Client: The target is an archaeal 60S ribosome subunit biogenesis protein NIP7 pre-PUA domain-containing protein.
Target sequence: MMEGRFLNAKEKKPIYSALENQFGVLQKFDSALWMNAKKRVYLVNNDIAEFPIGQIRVDSFGLYIGEFLDPAFRPSVEGSQFISHLATKNILDLTEEQVRLYFQGDAFQIDQSLRGLFLLRSGDDIIGCAAAKDGMLINFHPKTRRIQHFHD
Starting binder: MDRVFQRIRRYFGDRKGRPSFGLIRYILRRYIKSREEVEEVLEELVSEHWIFESFPEILYERLLKIFE

In silico complex, binder last:
């Protein structure tokens, strides 16, 4: 059994503050938020719907949207996509090569002046989140979902 | 039509992990040429259990609206 709880309004507040401070996200979510003991936050439909096919693996509880690293919130790749239309700052446009490196899980050089958490943009799409530190992008793409190389 | 899905599948065929939403959108935006093709690819993603119809609606809708 996974240990965790639904967050009340007071517990949601620092998450919304982090999203506002980091990315300019001002709109609050209508869905319930669940946080486990590891500080991973899930968006849960207010109607807890049964899954029609498949199982527990993808939609067992809700959408994993990120980790609360008090006072920061680090969106998951899906969490970054979920908030993408609301974000107004800390968005880094990647070159095609940097996008490929990101999906492969590689770090790469970036502007030395960038620091903190960034949403990564390919063209018009937010594709994930990373940290900038000491002239390097720290890649948070999940290890099990990384690709080896593009084959085209 | 199968070309776009085959590109996604080639990266994740026998792997236990699923492609991220960002990667799916990246591939779709680069290779898809019509809305009908998006719908066909989405049906394949569901049948392969990489996404489900009950997946958060806003993300599902963003895949459908890739040309908007």
């Amino acid at each position: 059994m996974m240990e965790g709880r639904f967050l009340n309004a007071k517990e949601k507040k620092p998450i919304y503050s982090a999203l506002e401070n980091q990315f300019g996200v001002l709109q609050k979510f209508d869905s319930a938020l669940w946080m486990n003991a590891k500080k991973r936050v899930y968006l849960v439909n207010n109607d807890i719907a049964e899954f029609p096919i498949g199982q527990i693996r993808v939609d067992s509880f809700g959408l994993y949207i990120g980790e609360f690293l008090d006072p920061a919130f680090r969106p998951s790749v899906e969490g970054s996509q979920f908030i993408s239309h609301l974000a107004t700052k800390n968005i880094l446009d990647l070159t095609e090569e940097q996008v490929r490196l990101y999906f492969q899980g590689d770090a790469f050089q970036i502007d030395q002046s960038l620091r903190g958490l960034f949403l990564l943009r390919s063209g018009d799409d937010i594709i994930g989140c990373a940290a900038a530190k000491d002239g390097m992008l720290i890649n948070f793409h999940p290890k099990t979902r990384r690709i080896q190389h593009f084959h085209d | 039509m199968d070309r776009v899905f085959q590109r996604i599948r080639r990266y994740f065929g026998d792997r236990k992990g699923r492609p991220s939403f960002g990667l799916i959108r990246y591939i779709l935006r680069r290779y898809i040429k019509s809305r009908e093709e998006v719908e066909e690819v989405l049906e394949e993603l569901v049948s392969e259990h990489w996404i489900f119809e009950s997946f958060p609606e806003i993300l599902y809708e963003r895949l459908l609206k890739i040309f908007e």

Consultant: Every structure and outcome here is computed by a model, not measured.

Client: The first variant edits the binder's Arg7 to Lys in helix 1, plus Arg15 to Trp and Ser54 to Pro in loops. Does it at least match the incumbent, our starting design?

Consultant: The incumbent has no reliable placement on the target, so its contacts are unknown. The variant is predicted to fall short, and its placement is also uncertain.

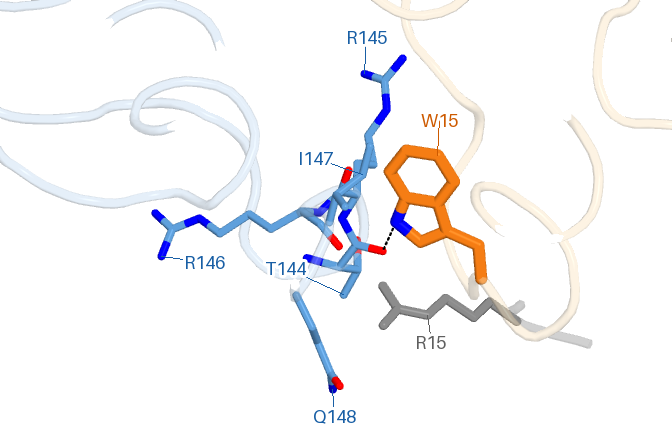
Arg15 to Trp with target Arg145, Arg146 and Ile147; old side chains are gray, new ones orange and target residues blue. Dashes in these pictures mark polar contacts in a single prediction; some don't hold up in repeat predictions, and the text doesn't count them.

Client: Are Arg15 to Glu and Phe52 to Val in loops, with Tyr31 to Arg in helix 2, likely to strengthen binding?

Consultant: No, they are predicted to weaken it. No dependable contacts explain why.

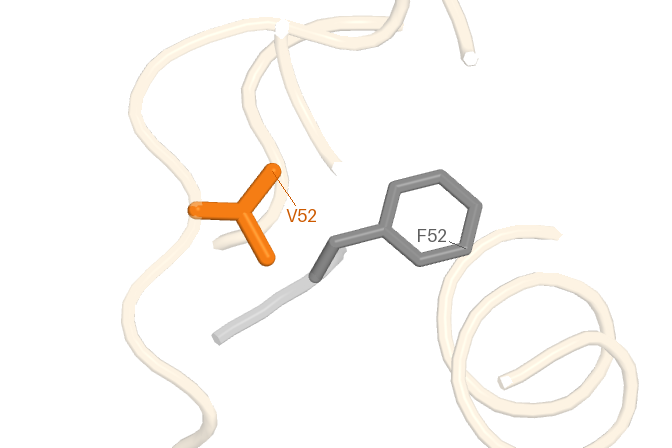
Phe52 to Val, with the old binder overlaid on the new pose and no target residue close enough to draw.

Client: Do Pro19 to Leu in a loop, Phe21 to Trp in helix 2 and Ile58 to Arg in helix 4 tighten or loosen binding?

Consultant: They loosen it in the model, again without a trustworthy pose.

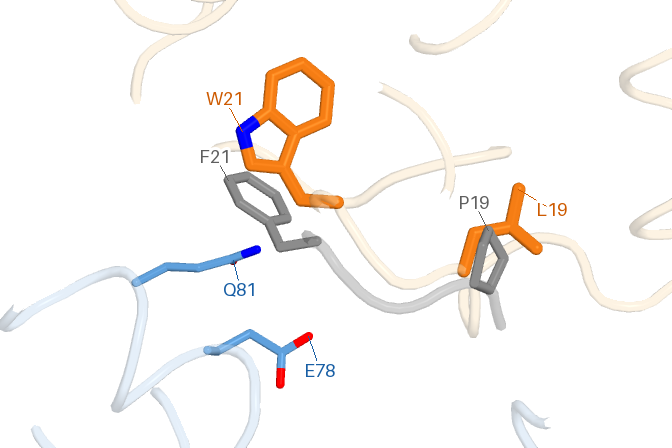
Phe21 to Trp and Pro19 to Leu with target Glu78 and Gln81.

Client: Would Arg7 to Tyr and Arg10 to Lys in helix 1, with Arg30 to Glu in helix 2, be a step backward?

Consultant: Yes, predicted binding worsens. The binder loses positive charge, but without a credible interface that explains little.

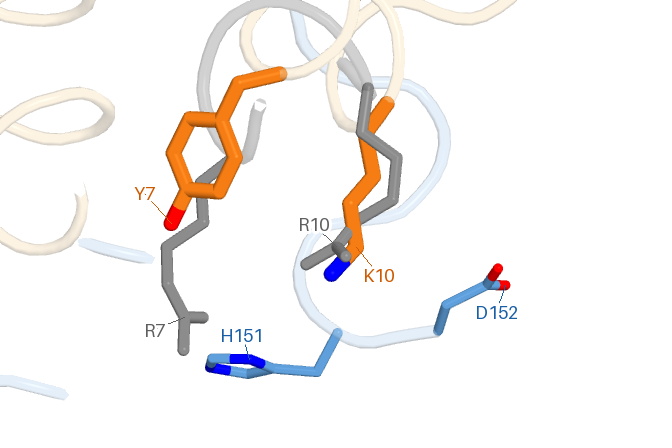
Arg10 to Lys and Arg7 to Tyr with target His151 and Asp152.

Client: Do Arg18 to Tyr in a loop, Gly22 to Asn in helix 2 and Ile58 to Asp lose or gain affinity?

Consultant: They lose computed affinity, and docking stays unresolved.

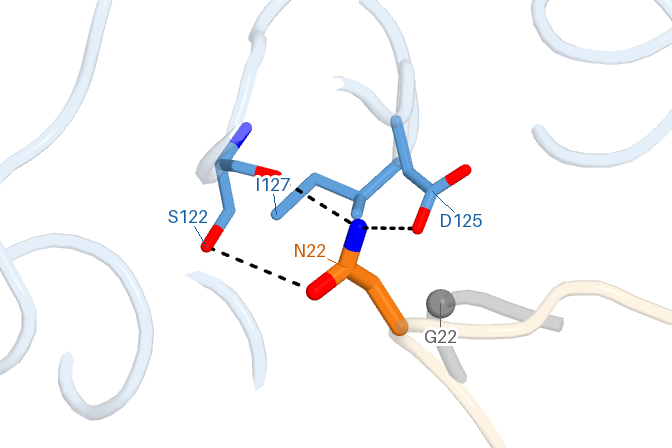
Gly22 to Asn with target Ser122, Asp125 and Ile127, the old binder overlaid on the new pose.

Client: Do Leu23 to Met and Tyr26 to Gln in helix 2, with Ile58 to Leu, hold level with the incumbent?

Consultant: No, the prediction falls short, with no firm contacts to interpret.

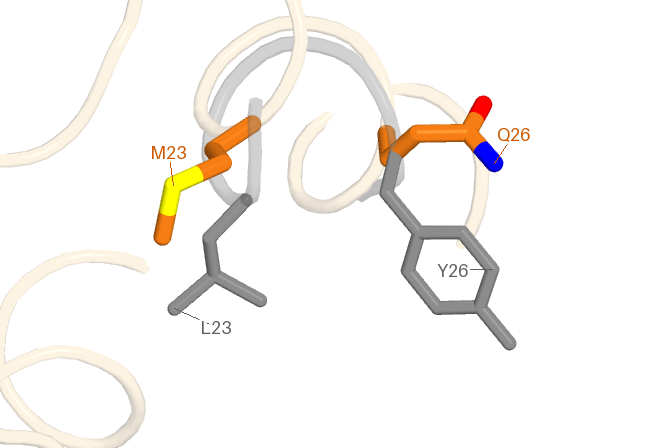
Tyr26 to Gln and Leu23 to Met, with the old binder overlaid on the new pose and no target residue close enough to draw.

Client: Are the loop edits Gly17 to Tyr and Arg18 to Val likely to help?

Consultant: No, they are expected to weaken binding. Replacing glycine restricts a loop, though the pose is too uncertain to blame that.

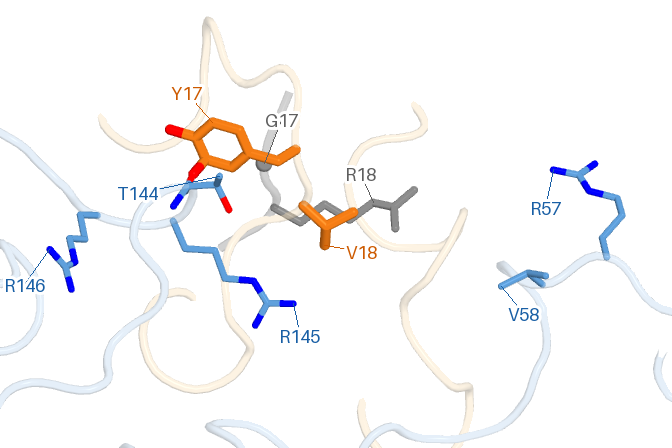
Arg18 to Val and Gly17 to Tyr with target Arg57, Val58 and Arg145.

Client: Is binding tighter or looser with Arg18 to Gln and Arg30 to Tyr?

Consultant: Looser, as modelled, and the binder still finds no definite site.

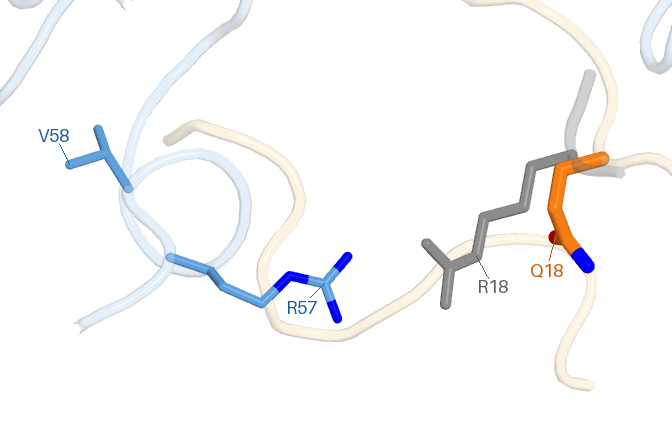
Arg18 to Gln with target Arg57 and Val58.

Client: Would Arg7 to Gly with Arg18 to Gln be a setback?

Consultant: Yes, computed binding worsens. Glycine can destabilize a helix, but no reliable structure shows the cause.

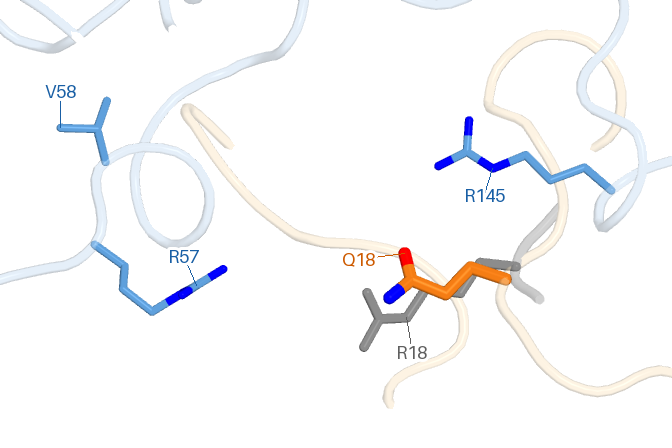
Arg18 to Gln with target Arg57, Val58 and Arg145.

Client: Do the loop edits Arg18 to Leu and Pro56 to Asp lose or gain affinity?

Consultant: They lose predicted affinity, with placement still doubtful. The starting design remains the incumbent, with no edits carried forward.

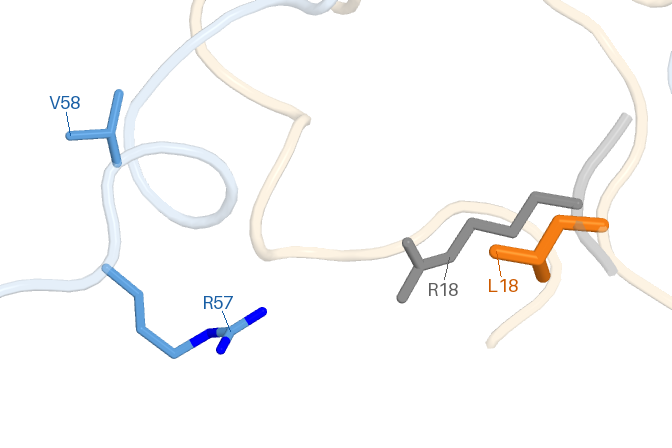
Arg18 to Leu with target Arg57 and Val58.

Client: Do Tyr11 to Gln in helix 1 and Glu57 to Pro in helix 4 at least match the incumbent?

Consultant: Neither old residue has known contacts. The variant is predicted to surpass it by far, and becomes the incumbent with both edits.

The binder now docks convincingly. Its Gln11 lies against target Ile147, Phe150 and His151, shares a backbone-to-backbone hydrogen bond with Gln148 and hydrogen-bonds to the backbone of His151. Binder Pro57 rests on target Phe51. A slimmer polar side chain may suit the target's terminal loop, while proline may stiffen the start of helix 4. Neither edit can be credited alone.

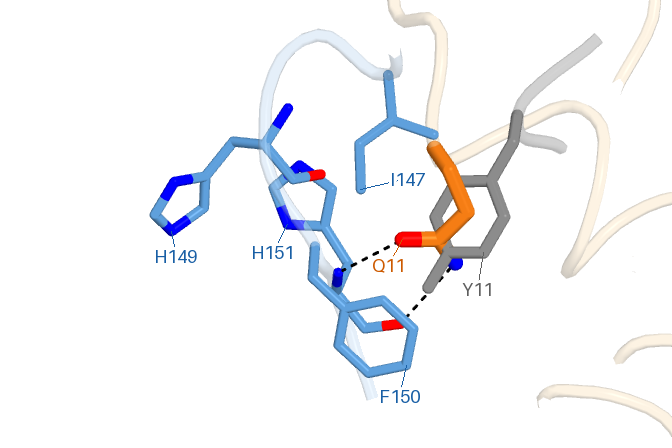
Tyr11 to Gln with target Ile147, Phe150 and His151.

Client: Are Gln11 to Ile and Phe12 to Tyr in helix 1, with Phe55 to Asp in a loop, likely to strengthen binding?

Consultant: Gln11 has the contacts just described. Phe12 sits against target Arg145, Arg146 and Ile147, and Phe55 against target Leu43, Val44 and Asn45. Yes, the predicted gain is large, and all three edits enter the new incumbent.

Ile11 keeps contact with target Ile147 and Phe150 but lacks the hydrogen bonds. Tyr12 touches only target Arg145, and Asp55 just grazes target Leu63. The pose shifts: binder Leu23 gains contact with target Phe150, binder Ser54 with target Gly62, and binder Ile58 with target His85. Meanwhile, binder Arg10 loses target His151 and Asp152, and binder Pro19 loses its backbone hydrogen bond to target Arg145.

The edited residues touch less, so the benefit may come from reseating the binder, with Ile11 and Leu23 sharing a hydrophobic patch. Individual contributions are unknown.

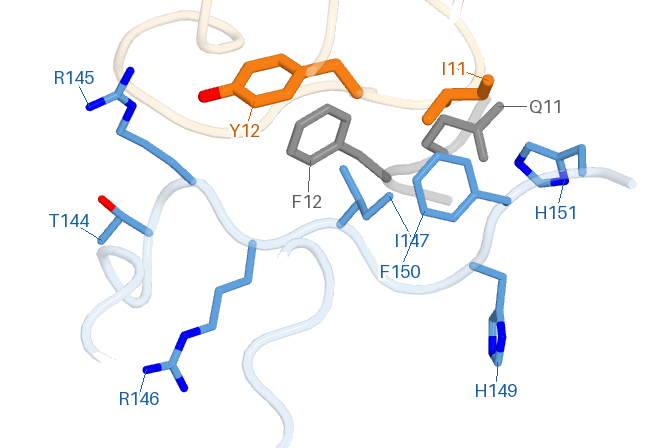
Gln11 to Ile and Phe12 to Tyr with target Arg145, Ile147 and Phe150.

Client: Do Ser20 to Tyr in a loop, Leu23 to Glu and Pro56 to Asp tighten or loosen binding?

Consultant: Ser20 brushes target Val77, Glu78, Gln81, Phe103 and Arg145. Leu23 nestles against target Phe103, Ile147 and Phe150, and Pro56 against target Leu63 and Phe82. Predicted binding is far looser, and the pose becomes unreliable. Burying acids against hydrophobic patches is probably costly, and tyrosine may not fit where serine does.

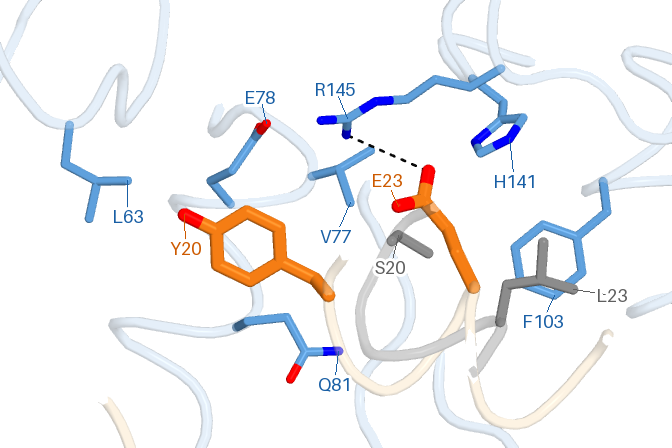
Leu23 to Glu and Ser20 to Tyr with target Val77, Glu78, Gln81 and Phe103.

Client: Would Arg15 to Trp with Ser20 to Tyr be a step backward?

Consultant: Arg15 lies along target Arg146 and Ile147, hydrogen-bonding to the backbone of Arg146, and Ser20 has those light contacts. Yes, modelled binding worsens greatly, leaving no dependable pose. Tryptophan may forfeit the hydrogen bond, and either ring could crowd the interface.

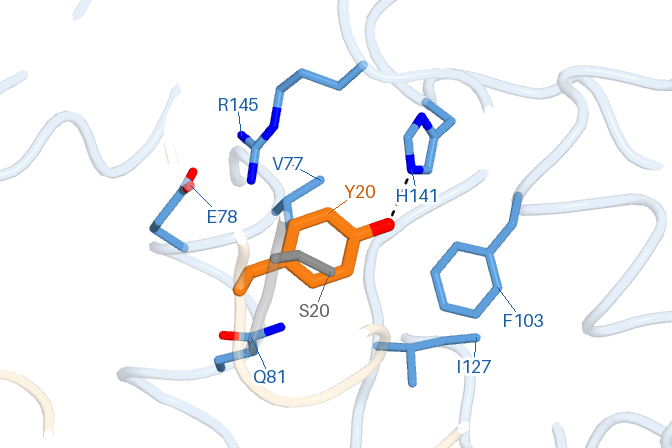
Ser20 to Tyr with target Val77, Glu78, Gln81, Phe103 and Arg145.

Client: Do Ile11 to Gln and Arg30 to Asn lose or gain affinity?

Consultant: Ile11 touches target Ile147 and Phe150. Arg30 forms salt bridges with target Glu96 and Asp152, despite the nearby positive charge of target Arg100. The variant loses much predicted affinity, and docking turns uncertain. Short, neutral asparagine cannot replace those bridges. Gln11 was compatible with docking earlier, though it may suit the shifted pose less well, so either edit could contribute.

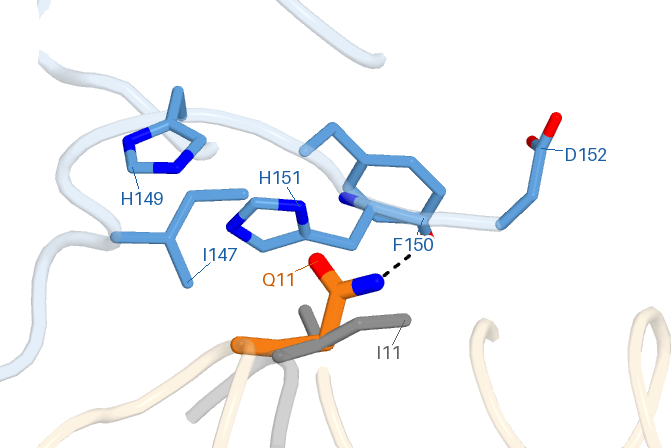
Ile11 to Gln with target Ile147, Phe150 and His151.

Client: Do Arg15 to Trp and Pro56 to Asp at least match the incumbent?

Consultant: Arg15 holds target Arg146 and Ile147, while Pro56 covers target Leu63 and Phe82. No, the prediction falls far short, with no credible placement. The pair plausibly disrupts two separate anchors, though neither edit appears alone.

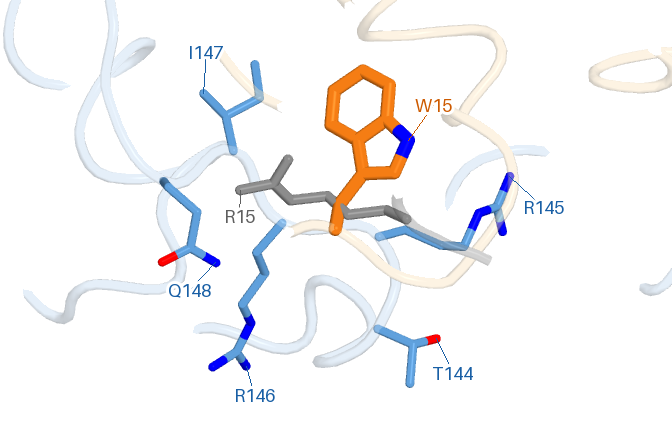
Arg15 to Trp with target Arg145, Arg146 and Ile147.

Client: Which design is best overall, and what does this target want?

Consultant: The incumbent, predicted to bind far better than the start, carries Tyr11 to Ile, Phe12 to Tyr, Phe55 to Asp and Glu57 to Pro.
Final sequence: MDRVFQRIRRIYGDRKGRPSFGLIRYILRRYIKSREEVEEVLEELVSEHWIFESDPPILYERLLKIFE

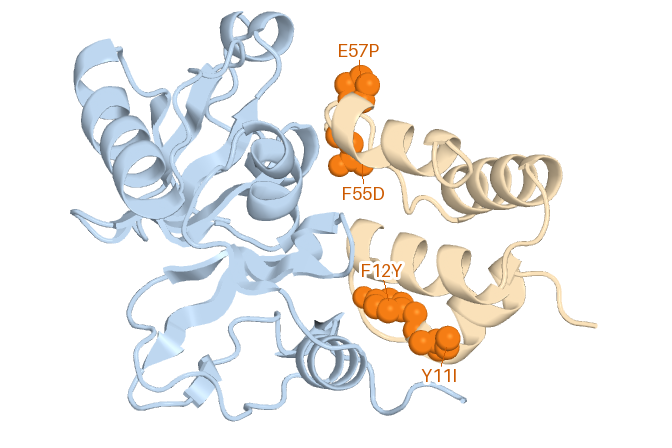
The whole final complex, target pale blue and binder pale orange, with side chains that differ from the start as orange spheres.

The predictions favor nonpolar side chains on two patches. Binder Ile11, Leu23 and Tyr26 cover the one formed by target Phe103, Ile147 and Phe150. Binder Pro56, Ile58 and Leu59 cover the one around target Leu63, Phe82 and His85.

They also favor long, basic side chains near the target's acids: binder Arg25 and Arg29 pair with target Asp125, and binder Arg30 with target Glu96 and Asp152. Hydrogen bonds link binder Tyr26 to target Glu96 and Arg100, binder Tyr31 to target Asp152, and binder Arg15 to the backbone of target Arg146.

Since every variant combines edits, the cautions are inferences: keep binder position 20 small, and avoid acids at 23 and 56, tryptophan at 15 and loss of positive charge at 30.